# Designing a minibinder for a DinB family protein

The target is a DinB family protein from Bacillales.

Target sequence: MKNELTTTQQIMKRWKMHRNALLELVALLPESGGTWRPWDVGMTTIELIHHLAMTPDFFFAAIESRDMFVPPVPSTISEARELLQQLTAEHEQKLASYSESDLQQDATIFENVEPIVEVLHRLIGHEAHHKGQLFVYARMLGVTPPFYVDLSV

Starting binder: DSPEEVAFIRRENELIDIIFAALLDHDKARALATIDELIDHMEDFAKDNPPTKAAIRFVELLKLLGEQYRNGDPQARAKLIREAWRYRWRQ

Every structure and binding outcome here comes from computation, not from experiment.

## Helix 4 and the surface from target H51 to F110

What happens when the binder receives W85M? The variant underperforms the start in silico by a wide margin and is set aside. W85, on helix 4, rests against target H51, M54, T55, M68 and V70, whereas with methionine the binder cannot be placed reliably. A flexible chain probably cannot fill this broad patch as a flat ring does.

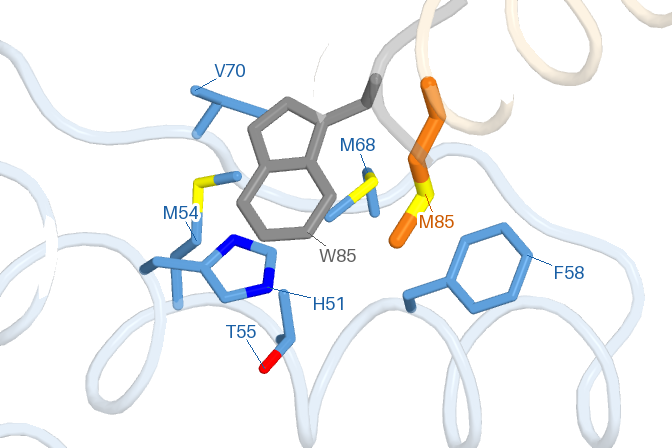
Binder W85M, with the old side chain in gray, the new one in orange, and target H51, M54, T55, F58, M68 and V70 in blue. The close-ups each come from a single predicted structure, whose polar contacts are dashed; the text follows the consensus of the predictions, so the two can differ.

How does W89M fare, one helical turn along? It is computed to be strongly unfavorable, so the start remains the best design so far. Binder W89 lies against target M43, E47 and H51. Methionine again leaves no dependable binding arrangement, suggesting that this ring also helps seat the helix.

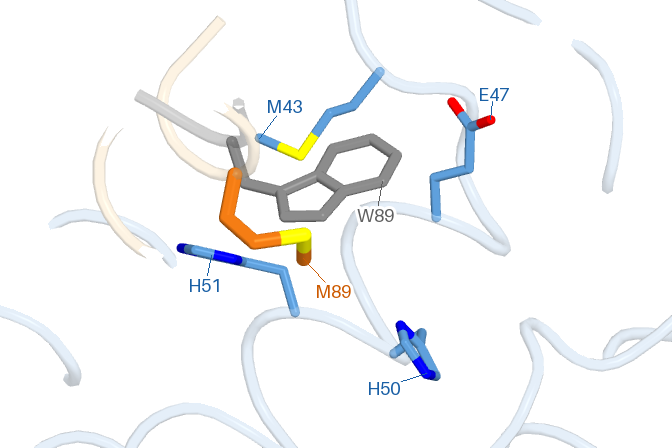
Binder W89M laid onto the earlier design's pose, beside target M43, E47, H50 and H51.

What does E83L do on the same helix? This variant far outperforms the start in silico and becomes the best design so far. Both side chains touch target F110. The likely gain is chemical: leucine offers the phenyl ring a nonpolar neighbor, while glutamate brings a charge that is costly to shield from water.

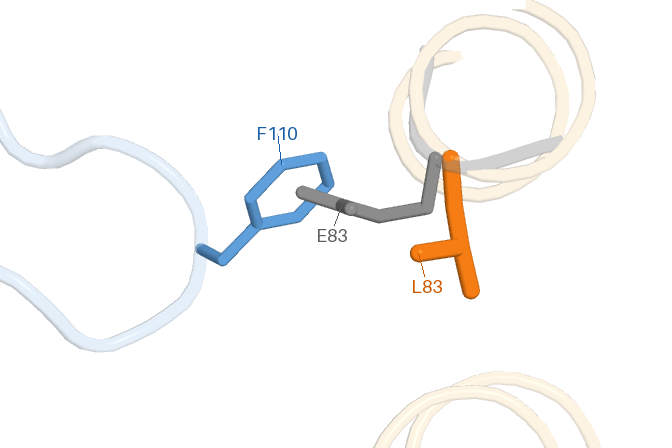
Binder E83L next to target F110.

With L83 in place, what follows from R86F? The replacement is computed to be favorable and is carried forward. Like arginine, phenylalanine contacts target F58 and F110, but an uncharged ring plausibly suits that aromatic pair better. Nearby, binder K79 takes over from R57 in forming a salt bridge with target E111, and R57 gains a hydrogen bond to the backbone of target F110.

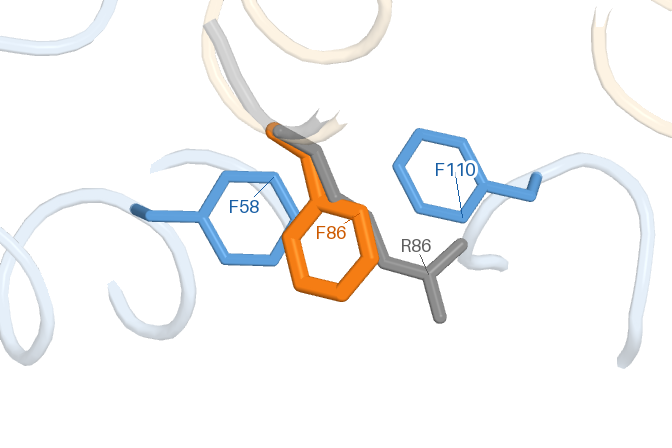
Binder R86F with target F58 and F110.

How does W89Y compare? The computed outcome is essentially unchanged, and W89 stays. Tyrosine keeps the contacts with target M43 and H51 but gives up E47. Set beside the methionine result, this suggests that a ring matters more here than the full reach of tryptophan.

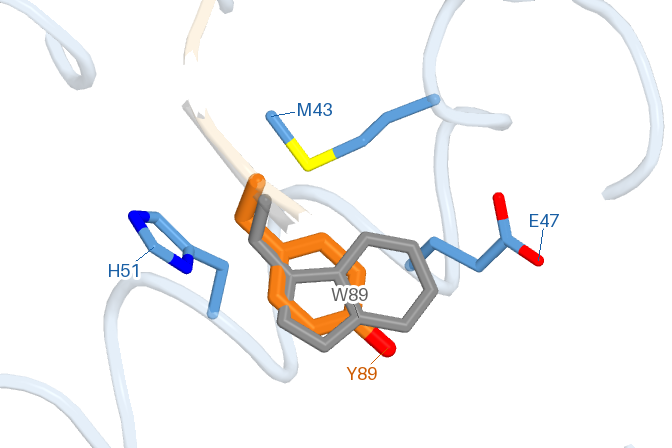
Binder W89Y with target M43, E47 and H51.

## Around the target loop at R66 and D67

What comes of pairing R57H on helix 3 with R82F on helix 4? The pair heavily underperforms the best design so far in silico and is dropped. Binder H57 has no stable contact to replace the hydrogen bond to target F110. Binder R82 lies along target F58, A61, A62 and M68 and hydrogen-bonds to the R66 backbone; F82 instead meets H51, T55, F58 and M68.

The binder shifts, with its L61 leaving target F110 and E111 and its W85 leaving target T55. Either replacement, or both, could be responsible.

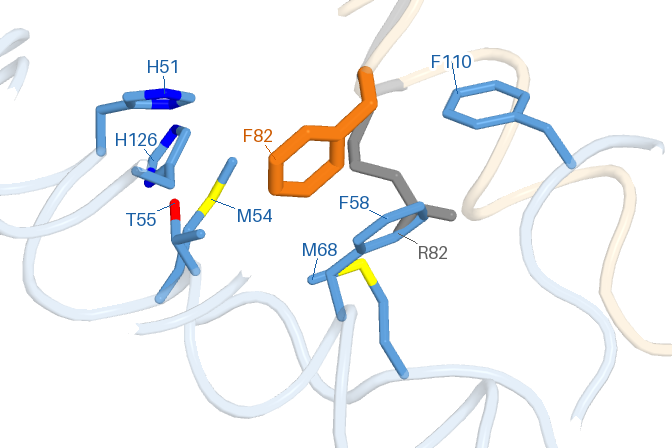
Binder R82F, with the old binder laid onto the new pose, among target residues including H51, T55, F58 and M68.

And what of R82Y alone? It is computed to be highly unfavorable, so R82 is retained. Tyrosine still touches target F58, A61 and A62 and hydrogen-bonds to the backbones of A61 and R66. However, it loses target M68, and binder W85 loses target T55. A rigid ring may fit this site poorly despite its hydrogen bonds.

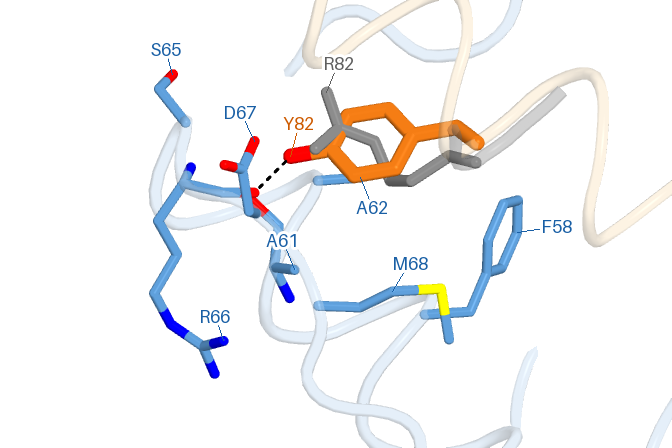
Binder R82Y near target F58, A61, A62 and the loop from S65 to M68.

What is the effect of R77K with A78S, both on helix 4? The variant is level with the best design so far in silico, and neither replacement is kept. Lysine preserves the salt bridge to target D67. Where alanine simply touches D67, serine also reaches target R66 and hydrogen-bonds to the side chain and backbone of D67. These bonds may only repay the cost of displacing water.

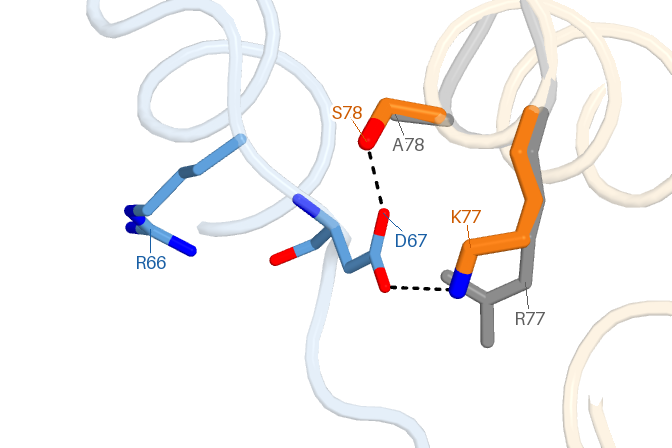
Binder R77K and A78S beside target R66 and D67.

## Helices 1 and 3 and the binder's N-terminus

How does the design respond to D1M with L65Y? This variant outperforms the best design so far in silico, and both replacements are carried forward. At the binder's N-terminus, D1 only grazes target W39 and V41, whereas M1 settles against V41. On helix 3, L65 hardly reaches target E111, while Y65 lies against it and forms a hydrogen bond; binder L61 loses its own contact with E111. Both new pairings make chemical sense, but their contributions cannot be separated.

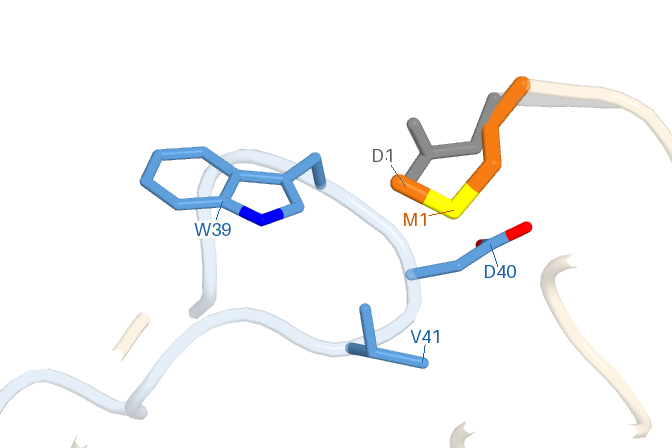
Binder D1M with target W39, D40 and V41.

What about V6D and F20L on helix 1? Together they are computed to be roughly neutral and are not adopted. Binder V6 touches target D40; aspartate touches D40 and V41 but brings like charges close together. Binder L20 loses the contact that F20 makes with target V70.

Other contacts may compensate: binder R10 forms a salt bridge with target D40, while binder L24 and W89 reach target V70 and V73, respectively.

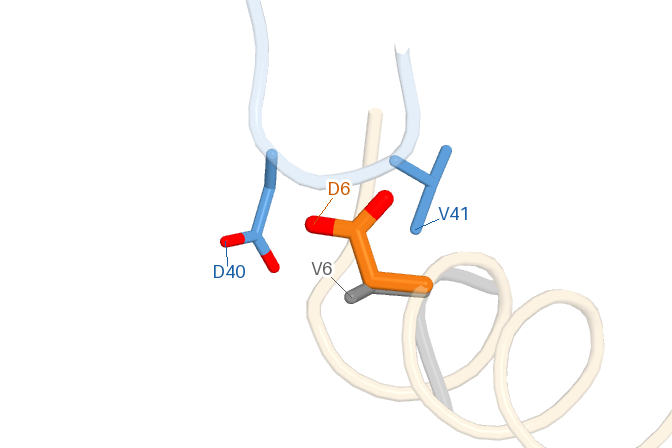
Binder V6D beside target D40 and V41.

## Along the binding face of helix 4

Where does W85F stand? It about matches the best design so far in silico, so W85 remains. Both rings contact target H51, M54, T55, F58 and M68. Given the large computed loss with methionine, the site appears to need an aromatic face, though not specifically tryptophan.

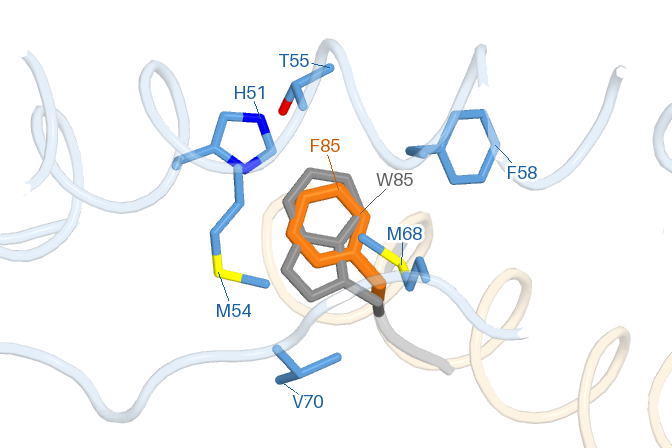
Binder W85F among target H51, M54, T55, F58, M68 and V70.

What do L83V and F86Y do together? They make little computed difference and are left out. Valine keeps leucine's contact with target F110, and tyrosine keeps phenylalanine's contacts with target F58 and F110. The patch seems to tolerate modest changes that preserve a nonpolar side chain beside an aromatic one.

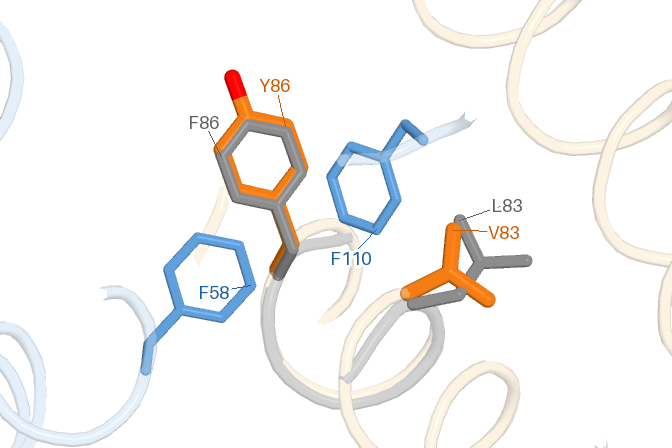
Binder L83V and F86Y with target F58 and F110.

How does R82L turn out? The variant performs about equally in silico, and R82 stays. Leucine lacks the hydrogen bond to target R66 but still covers F58, A61, A62 and M68, and adds F110. Binder Y65 also gains target F110, while binder A78 loses target D67. Arginine's value may therefore lie largely in its hydrocarbon stretch, which leucine can mimic better than a bulky ring can.

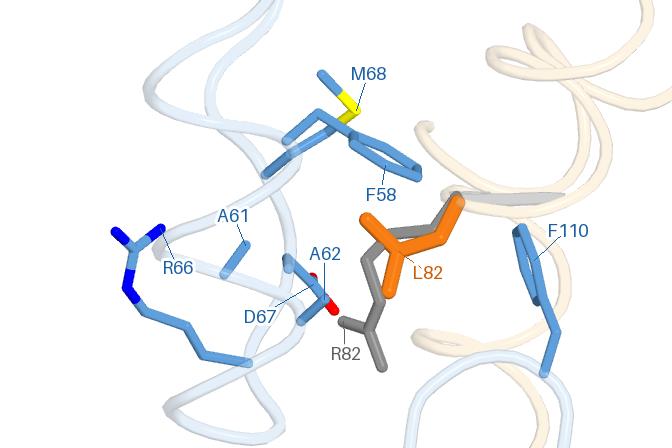
Binder R82L with target residues including F58, A61, A62, M68 and F110.

What results from W89L with Q91R at the binder's C-terminus? The combination is computed to be unfavorable and is discarded. Leucine keeps target H51 but loses M43 and E47. Binder residue 91 only brushes the target loop around V41 in either form. Binder M1 also loses target V41, and binder R82 loses target M68. Removal of the ring would fit the other results at position 89, although Q91R may contribute.

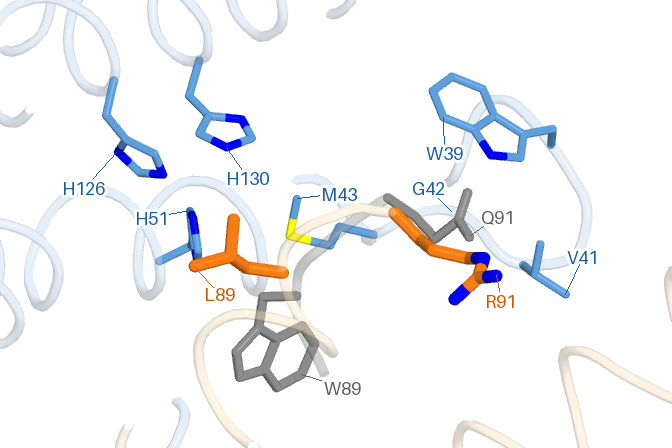
Binder W89L and Q91R near target residues including W39, V41, M43 and H51.

What does I81Y change? In silico the outcome hardly moves, and I81 is retained. Isoleucine scarcely meets target D67 and M68, whereas tyrosine rests on M68 and V70. The backbone of binder Q91 gains a hydrogen bond to target Q133, but binder F20 loses target V70. The new ring may thus be trading one contact for another.

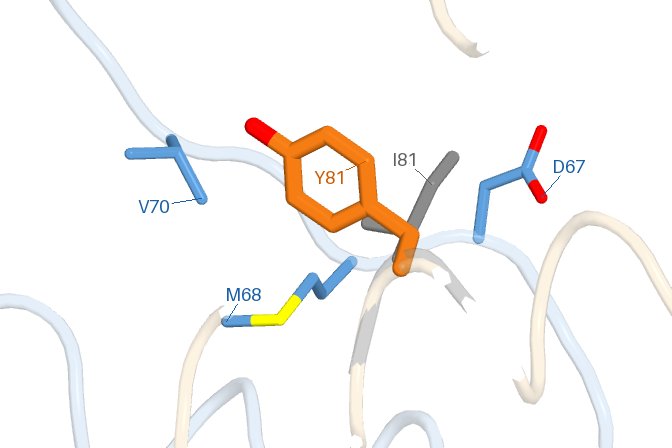
Binder I81Y with target D67, M68 and V70.

## The interface as a whole

The best design overall carries D1M, L65Y, E83L and R86F. It far outperforms the start in silico, and its interface is predicted with confidence.

Final binder: MSPEEVAFIRRENELIDIIFAALLDHDKARALATIDELIDHMEDFAKDNPPTKAAIRFVELLKLYGEQYRNGDPQARAKLIRLAWFYRWRQ

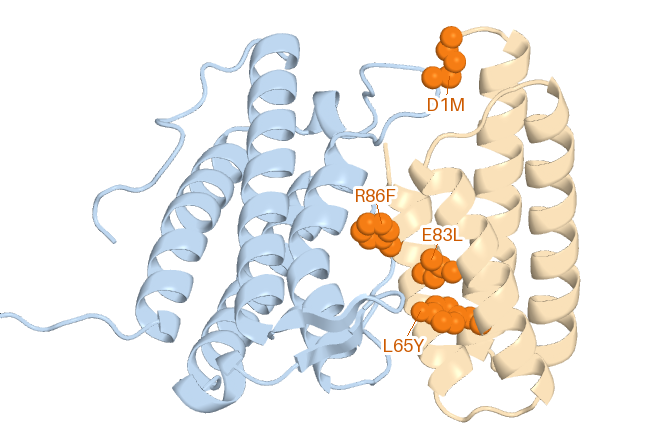
The final complex, with the target in pale blue, the binder in pale orange, and side chains that differ from the start as orange spheres.

The predictions favor a binder whose helix 4 carries the interface. They call for aromatic rings at binder position 85 (tryptophan or phenylalanine), against target H51, M54, T55, F58 and M68, and at 89 (tryptophan or tyrosine), against target M43 and H51. The target's F58 and F110 patch suits a nonpolar side chain at binder 83 and an aromatic one at 86. Binder 82 accepts arginine or leucine against target F58, A61, A62 and M68.

Around this core, binder M1 and Y65 are favored as a pair, meeting target V41 and E111, while extra hydrogen bonds to target D67 bring no clear predicted gain. The predictions argue against methionine at binder 85 or 89, glutamate at 83 and tyrosine at 82. Phenylalanine at 82 and leucine at 89 also look unsuitable, though each appears only alongside another replacement.